# Nanobody variants against a bacterial plasmid stabilization protein

The target is a bacterial plasmid stabilization protein: MDIFNVRMTQAATDDLEDISDKLREQIISDIRSLSINPFPSRSGIKKLKGFKPPLYRLRSGDYRVLYRIENNTVTIMRAIDRKELERIIKRLKL

The starting nanobody, numbered sequentially rather than by an antibody scheme, is: QVQLVESGGGMVQPGGSLRLSCAASGFILILYGMSWVRRAPGKGPEWVSDITVVTDATYYADSVKGRFTISRDNAKNTLYLQMNSLKPEDTALYYCVKINYGPFGPSYSWGQGTQVTVSS

The predicted pose of the binder on its target:
């Protein structure tokens, strides 16, 4: 039973098209959990500091799924390697 | 080069069943919302069913609820419409439709359609 709608940006879609089928399948499975509860918990969800509007991150293996929440809609912004996320966050602080 | 190729249409008697297939290429099916839309002779397009991106939630027009089932097989990159208890009013050209997300709202990519004819 889904409480939240899940939407994909083109950027997130492109990210997921560029990876192996096996890895994509696992990430999609983890994204499905966000339709039930997209808020921070011990299960690998964090609110990233310094973003307006708020940006959340779901851990899926070595990948991080970045998303926003608005009016019962979860919008998937990116699905990227954790090291790439670290570079992006570092760049944005500058 | 997005391609959507429908198949499985044909002639069937009232009360019969058909399973439509839509083979997708050029994109990963589960990453997009998908629809079935039909067009009866002399009529405009009528929405039949949706399956949502990723979560696979399904929605149906009242005229087909309980009789039709939308599904997809992600390993085969194929969308399906199982049509049971068919009626003459289900006679139409059935289209598979990919929903594209864009900054100005959705746009759509259509297949060529497969004909379903329900008659005695």
């Amino acid at each position: 039973m889904d409480i939240f709608n899940v939407r994909m940006t083109q950027a997130a879609t492109d990210d997921l098209e560029d990876i192996s089928d096996k890895l994509r399948e696992q990430i999609i499975s983890d994204i499905r959990s966000l339709s039930i509860n997209p808020f921070p918990s011990r299960s690998g969800i964090k609110k990233l500091k310094g973003f307006k509007p708020p940006l959340y991150r779901l851990r899926s293996g070595d990948y991080r799924v970045l998303y926003r929440i608005e009016n019962n809609t979860v919008t998937i912004m990116r699905a990227i390697d954790r090291k790439e996320l670290e570079r992006i966050i570092k760049r944005l602080k500058l | 080069q997005v391609q959507l190729v429908e198949s499985g249409g044909g002639m069937v008697q009232p009360g019969g069943s058909l399973r439509l297939s839509c083979a997708a290429s050029g994109f990963i099916l589960i990453l997009y919302g998908m629809s079935w839309v039909r067009r009866a002779p002399g009529k405009g397009p009528e929405w039949v069913s949706d399956i949502t991106v990723v979560t696979d939630a399904t929605y149906y027009a009242d005229s087909v609820k309980g009789r039709f089932t939308i599904s997809r097989d992600n390993a085969k990159n194929t969308l399906y419409l199982q049509m049971n208890s068919l009626k003459p009013e289900d006679t139409a050209l059935y289209y598979c439709v990919k929903i594209n997300y864009g900054p100005f709202g959705p746009s759509y990519s259509w297949g060529q359609g497969t004909q379903v004819t329900v008659s005695s």

All structures and binding outcomes here are computed predictions, and none comes from an experiment.

## 1. Tyr101Pro

Tyr101, in the binder's CDR3 loop, only grazes target Met8 and Gln10. Should I prioritize Tyr101Pro when choosing which binders to make?

There is no particular reason to, as predicted binding is about unchanged and the start remains the running best. Proline brushes the same residues just as lightly, which suggests that the aromatic ring contributes little in this setting.

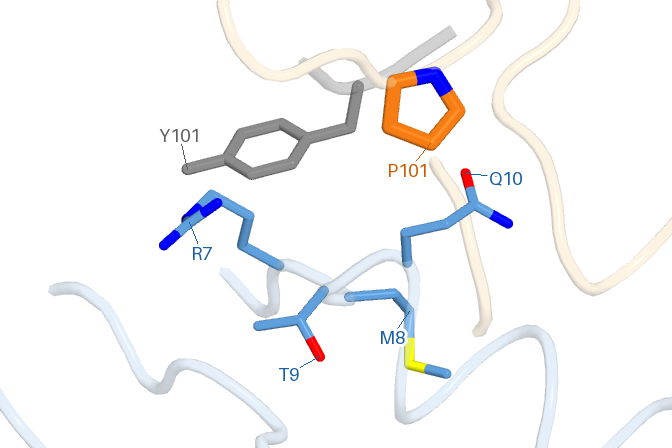
Tyr101Pro is shown with the old side chain in gray, the new one in orange, and target Arg7, Met8, Thr9 and Gln10 in blue. These views use one predicted model apiece and draw its polar contacts as dashes; a bond that most other predictions lack is treated as absent in the text.

## 2. Ala57Glu

Ala57, in the binder's CDR2, has no lasting contact with the target. Does Ala57Glu damage binding?

It does: predicted binding suffers, and the swap is dropped. The variant cannot be placed reliably on the target, so no contacts explain the loss. One possibility is that the added negative charge sits poorly near target Asp2.

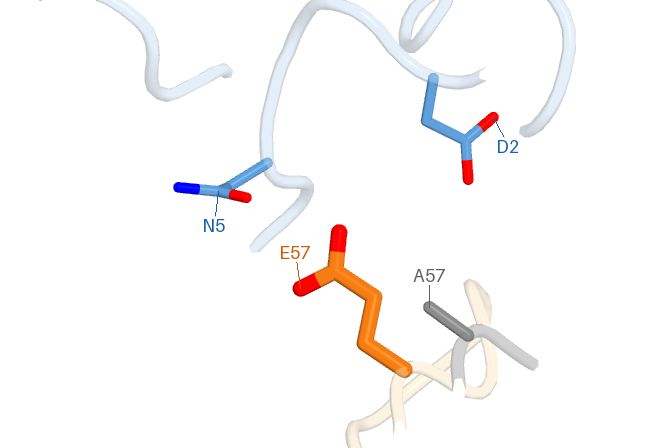
Ala57Glu is shown with target Asp2 and Asn5.

## 3. Tyr32Asp and Tyr101Phe

The binder's Tyr32, in CDR1, rests against target Thr13 and hydrogen-bonds to Glu17, while its Tyr101 skims target Met8 and Gln10. Can I order Tyr32Asp with Tyr101Phe without worrying about losing binding?

No, binding is predicted to drop sharply, and neither swap is kept. No dependable bound structure emerges. Replacing an aromatic ring with a short acid is more drastic than removing a hydroxyl, so Asp32 is the likelier cause, but this pair cannot separate the two.

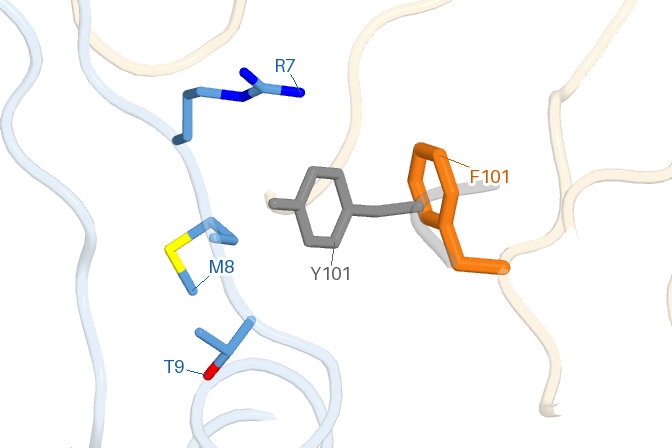
Tyr101Phe is overlaid on the earlier design's pose, with target Arg7, Met8 and Thr9.

## 4. Tyr32Asn and Thr55Ile

Binder Tyr32 meets Thr13 and Glu17 on a target helix, and Thr55 in CDR2 lies against Val6 on a target strand. Is the variant with Tyr32Asn and Thr55Ile a stronger or weaker binder than the running best?

Neither: it is predicted to be about on par, so the start stays. Asn32 makes no stable contact, while Ile55 keeps target Val6 and adds Arg32 and Ser35. Binder Leu31 trades target Glu17 for target Ile28, and binder Val53 and Val54 leave Met8. Gains at position 55 may offset losses elsewhere.

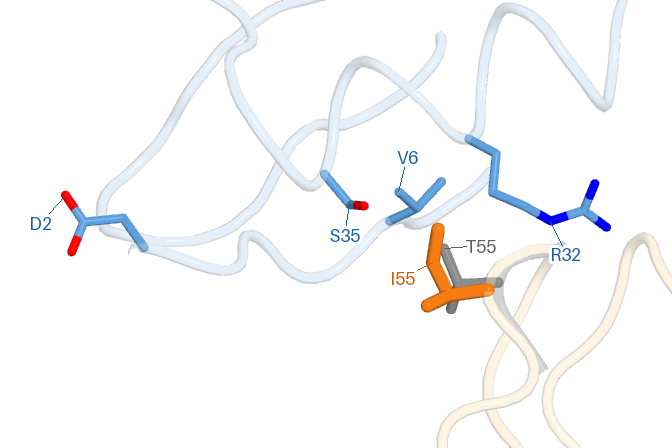
Thr55Ile is shown with target Asp2, Val6, Arg32 and Ser35.

## 5. Tyr32Asp

Here only binder Tyr32 changes, the residue that leans on target Thr13 and hydrogen-bonds to Glu17. Does Tyr32Asp make a better, worse or equivalent binder?

It makes a far worse one in the prediction and is set aside. With no trustworthy bound structure, the reason must be inferred. Neutral asparagine, of similar size, is tolerated alongside Ile55, so repulsion between aspartate and target Glu17 is a plausible cause. This swap alone could account for the drop in variant 3.

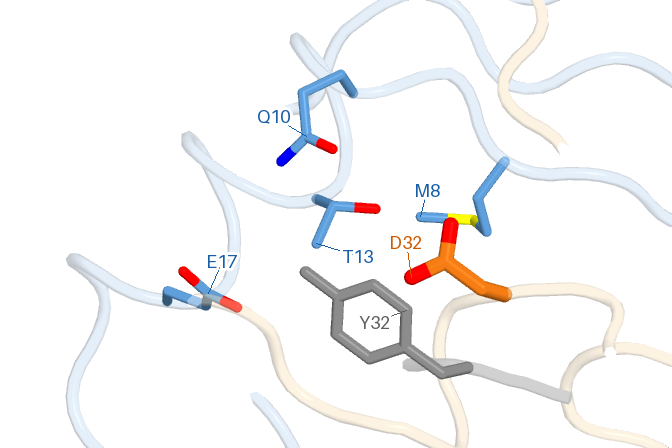
Tyr32Asp is shown with target Met8, Gln10, Thr13 and Glu17.

## 6. Phe27Lys and Thr55Val

Phe27, in the binder's CDR1, hardly reaches target Glu17, and binder Thr55 sits against target Val6. Should I prioritize Phe27Lys with Thr55Val?

Yes, predicted binding rises greatly, and this variant becomes the running best. Lys27 forms a salt bridge with target Glu17, and Val55 contacts target Val6 and Ser35. Binder Ile28 gains a backbone hydrogen bond to Glu17, binder Leu31 reaches target Ile28, and binder Val53 reaches Val6, although binder Val54 loses Met8.

Both swaps make chemical sense: lysine complements an acid, and valine replaces threonine's hydroxyl with a methyl beside a nonpolar residue. Since they arrive together, neither can take the credit alone.

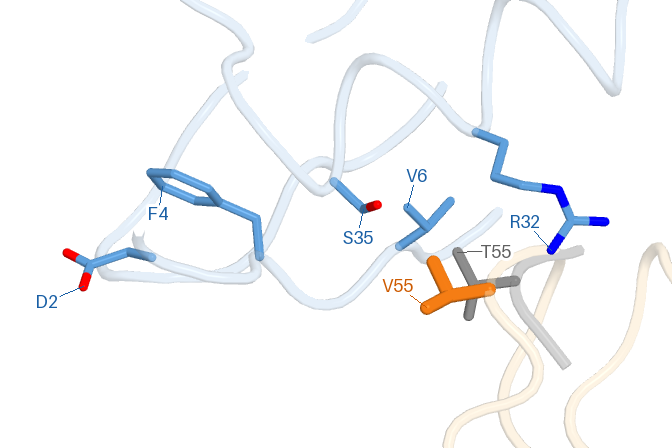
Thr55Val is shown with target Asp2, Phe4, Val6, Arg32 and Ser35.

## 7. Val54Tyr

Val54, in the binder's CDR2, nestles against the target's helical Ile28 and Arg32 and makes a backbone hydrogen bond to Arg32. Does Val54Tyr harm binding?

It does, severely, according to the prediction, so valine stays. The variant settles into no convincing position on the target. Tyrosine's large ring probably needs more room than is available beside this helix.

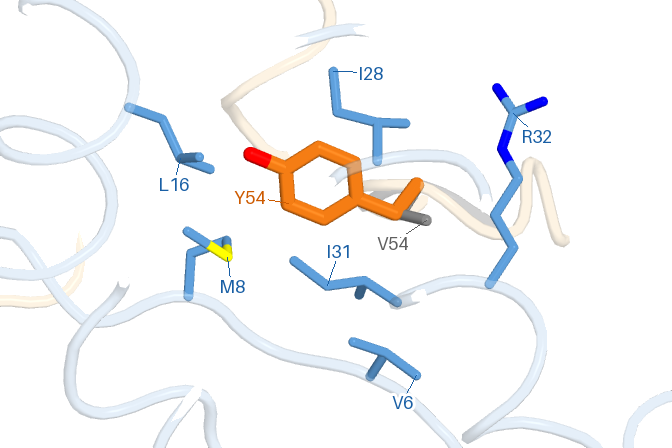
Val54Tyr is shown with target Val6, Met8, Leu16, Ile28, Ile31 and Arg32.

## 8. Tyr101Pro

In the running best, which carries Lys27 and Val55, binder Tyr101 lies against target Arg7 and shares a backbone-to-backbone hydrogen bond with Gln10. Can I order Tyr101Pro here without fear of losing binding?

Yes, binding is expected to improve, and Pro101 joins the running best. Proline fits against target Thr9 and Gln10, although binder Lys27 loses its salt bridge and binder Val53 leaves Val6. The rigid ring may hold CDR3 in a shape that suits this stretch. The same swap is neutral in variant 1, so its value appears to depend on the rest of the binder.

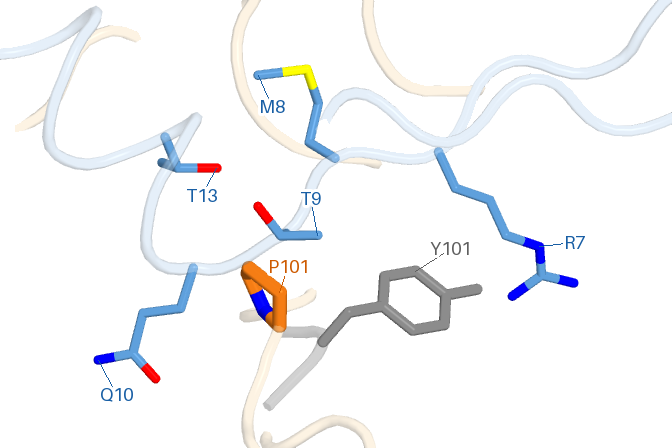
Tyr101Pro is shown with target Arg7, Met8, Thr9, Gln10 and Thr13.

## 9. Val54Phe

Binder Val54 now touches target Ile31 and Arg32, keeping its backbone hydrogen bond to Arg32. Is the Val54Phe variant stronger or weaker than the running best?

It is predicted to be much weaker and is not kept. Phenylalanine retains the hydrogen bond and contacts target Val6, Met8, Ile28 and Ile31, but binder Val55 loses Val6. Together with the tyrosine result, this suggests that an aromatic ring crowds the site even when it finds nonpolar partners.

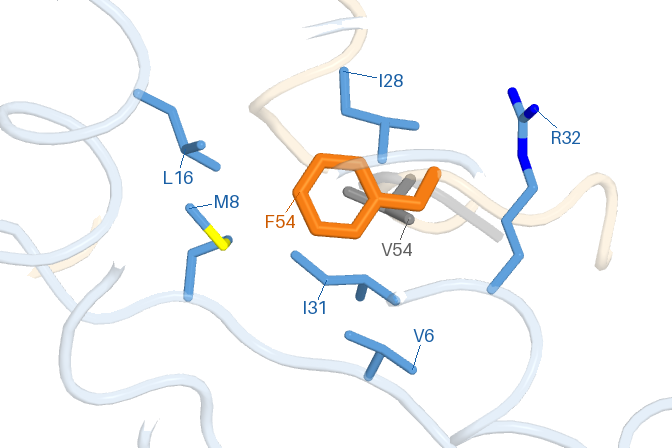
Val54Phe is shown with target Val6, Met8, Leu16, Ile28, Ile31 and Arg32.

## 10. Tyr32Trp and Gly102Leu

Binder Tyr32 still touches target Thr13 and hydrogen-bonds to Glu17, while Gly102 in CDR3 has no regular target partner. Do Tyr32Trp and Gly102Leu together give a better, worse or equivalent binder?

They give a far worse predicted binder, and both are discarded. The modelled complex is too uncertain to reveal contacts. Tryptophan may not reproduce tyrosine's hydrogen bond, or leucine may disturb a loop shape that needs glycine.

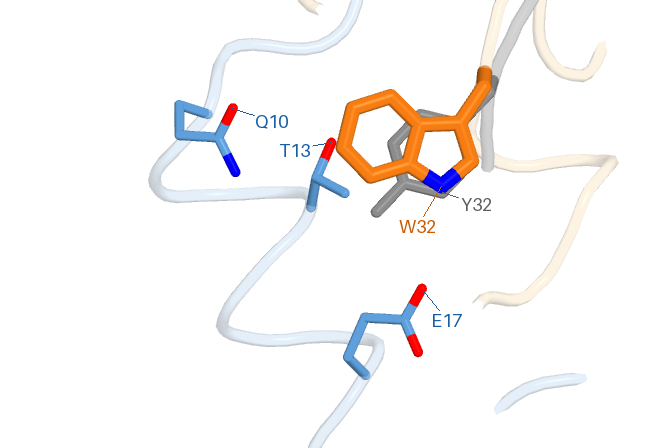
Tyr32Trp is shown with target Gln10, Thr13 and Glu17.

## 11. Val55Ile

Binder Val55 currently rests on target Asp2 and Val6. Does Val55Ile deserve priority among the binders to make?

Not particularly: computed binding is about the same, so valine remains. Isoleucine contacts target Val6, Arg32 and Ser35, as it does in variant 4. The position seems to accept either branched nonpolar side chain, with no clear reward for the extra carbon.

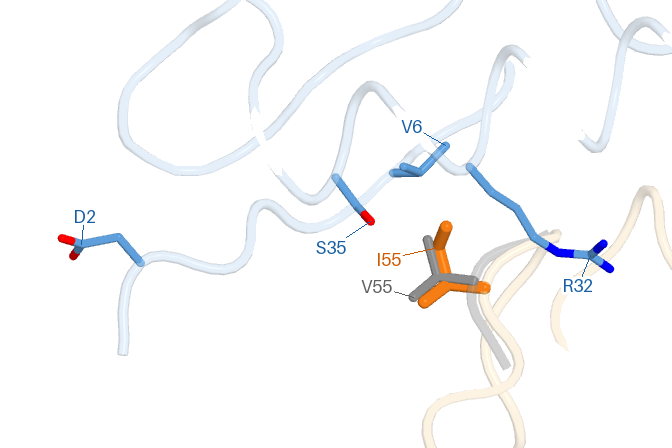
Val55Ile is shown with target Asp2, Val6, Arg32 and Ser35.

## 12. Ile28Trp

The binder's own Ile28, in CDR1, lies against target Glu17 and Arg24 and makes a backbone hydrogen bond to Glu17. Does Ile28Trp damage binding?

It does: predicted binding suffers badly, and the running best stands. Tryptophan preserves those interactions and also reaches target Asp21, so the contacts do not explain the loss. A broad, rigid ring may be a poor match for this charged surface.

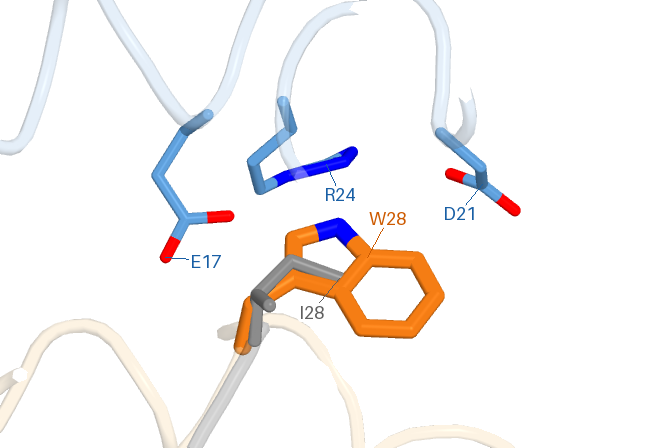
Binder Ile28Trp is shown with target Glu17, Asp21 and Arg24.

## 13. Ile30Phe

Ile30, in the binder's CDR1, leans on target Ile28. Can I order Ile30Phe and count on keeping binding?

No, binding is expected to drop, so isoleucine stays. Phenylalanine keeps target Ile28 and adds Arg24, while binder Val54 picks up target Val6. These gains offer no explanation for the decline, though the flat ring may fit the helix less comfortably than a branched chain.

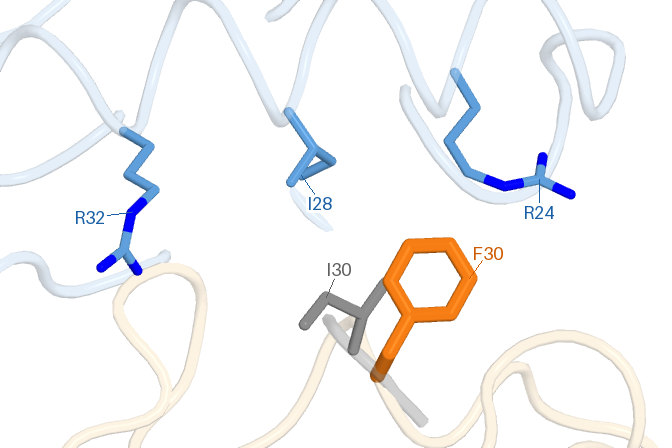
Ile30Phe is shown with target Arg24, Ile28 and Arg32.

## 14. Ile28Arg

Binder Ile28 sets a nonpolar side chain against target Glu17 and Arg24, with a backbone hydrogen bond to Glu17. Is the Ile28Arg variant a stronger or weaker binder than the running best?

It is predicted to be stronger and becomes the running best. Arginine keeps those interactions and forms a salt bridge with target Asp21, while binder Val54 gains target Val6. Unlike tryptophan, arginine is flexible and positively charged. Its match to the nearby acids probably outweighs sitting close to the target's positive Arg24.

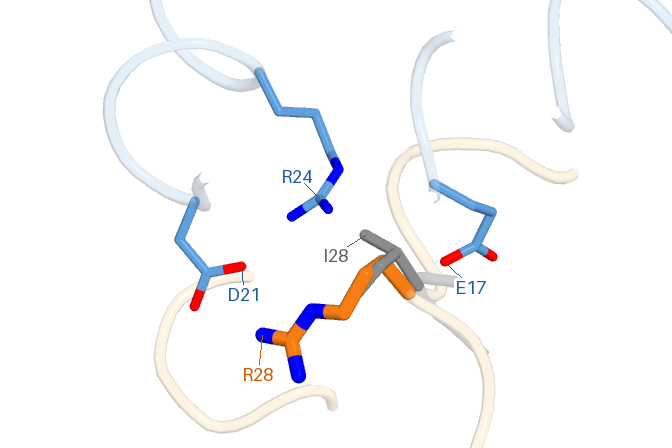
Binder Ile28Arg is shown with target Glu17, Asp21 and Arg24.

## 15. Leu31Met

Leu31, in the binder's CDR1, sits among target Thr13, Leu16, Glu17, Arg24 and Ile28, all in helices. Is the Leu31Met variant better, worse or equivalent?

Its modelled binding is far worse, and leucine is retained. Methionine holds target Thr13, Leu16 and Arg24 but loses Glu17 and Ile28. Binder Arg28 also loses both its packing and its backbone hydrogen bond with Glu17. Leucine's forked shape likely fills this spot in a way that seats the neighboring part of the loop.

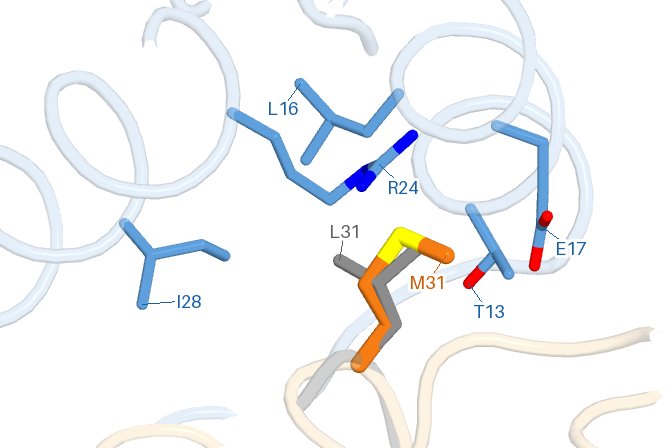
Leu31Met is shown with target Thr13, Leu16, Glu17, Arg24 and Ile28.

## 16. Val53Ala

Val53, in the binder's CDR2, presses against Met8 on the target strand. Should I prioritize Val53Ala?

Yes, predicted binding rises, and Ala53 enters the running best. Alanine only brushes target Val6 and Met8, but binder Val54 and Pro101 both gain contact with Met8. Val54 gives up packing against target Val6 and Arg32, and binder Arg28 loses its salt bridge to Asp21. The smaller side chain may let the other residues settle more closely around Met8.

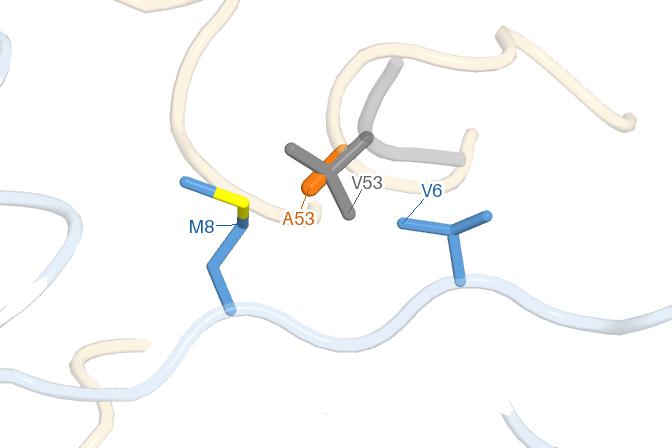
Val53Ala is shown with target Val6 and Met8.

## 17. Val54Leu and Val55Gly

Binder Val54 touches target Met8, Ile28 and Ile31 and makes a backbone hydrogen bond to Arg32, while binder Val55 meets target Val6 and Ser35. Does combining Val54Leu with Val55Gly hurt binding?

It does: predicted binding falls steeply, and neither swap is adopted. No reliable bound arrangement is found. Leucine may crowd position 54, and glycine may remove packing and loosen the loop, but their effects cannot be told apart.

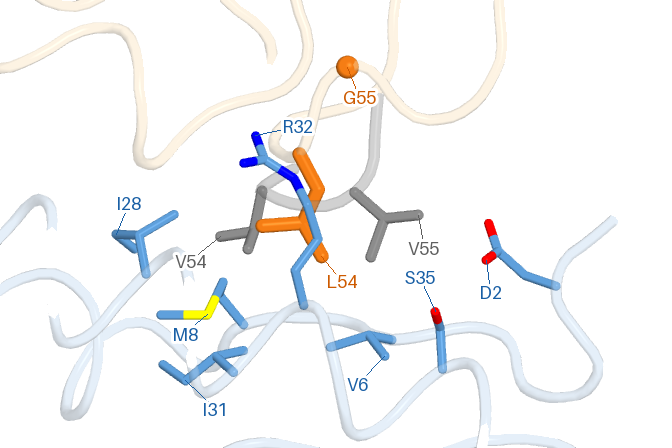
Val54Leu and Val55Gly are shown with target Asp2, Val6, Met8, Ile28, Ile31, Arg32 and Ser35.

## Which design ranks highest?

Variant 16 does, with predicted binding far better than the start and a confidently modelled interface. It carries Phe27Lys, Ile28Arg, Val53Ala, Thr55Val and Tyr101Pro.

Its sequence is: QVQLVESGGGMVQPGGSLRLSCAASGKRLILYGMSWVRRAPGKGPEWVSDITAVVDATYYADSVKGRFTISRDNAKNTLYLQMNSLKPEDTALYYCVKINPGPFGPSYSWGQGTQVTVSS

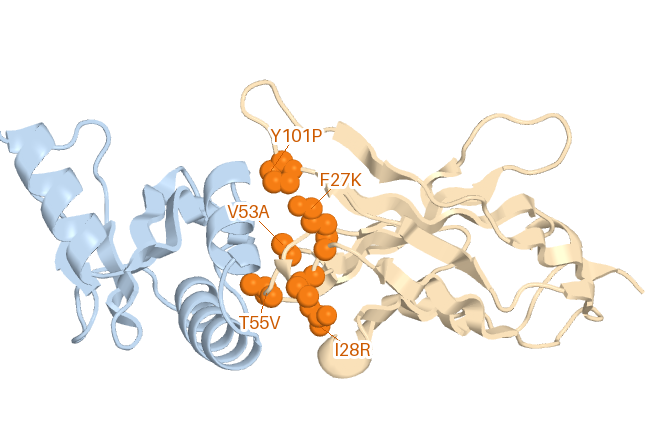
The whole final complex is shown with the target in pale blue, the binder in pale orange, and side chains that differ from the start as orange spheres.

## What does this target want from a binder?

In CDR1, the predictions favor branched nonpolar residues against the target helices: binder Leu31 among target Leu16, Glu17, Arg24 and Ile28, and binder Ile30 on target Ile28. Binder Tyr32 adds packing against Thr13 and a hydrogen bond to Glu17. Flexible positive side chains appear to suit binder positions 27 and 28, near target Glu17 and Asp21, although Lys27 is never tested alone and neither salt bridge persists in the final model.

In CDR2, they favor compact nonpolar residues. These are alanine at 53, valine at 54 against target Met8, Ile28 and Ile31 with a backbone hydrogen bond to Arg32, and valine or isoleucine at 55 against target Val6 and Ser35. In CDR3, Pro101 covers target Met8, Thr9 and Gln10 and is favored once binder Lys27 and Val55 are present.

The predictions disfavor aromatic rings at binder positions 28, 30 and 54, methionine at 31, and acids at 32 and 57. Trp32 with Leu102 and Leu54 with Gly55 also fare poorly as pairs. On this surface, matching shape and charge appears to matter more than reaching additional target residues.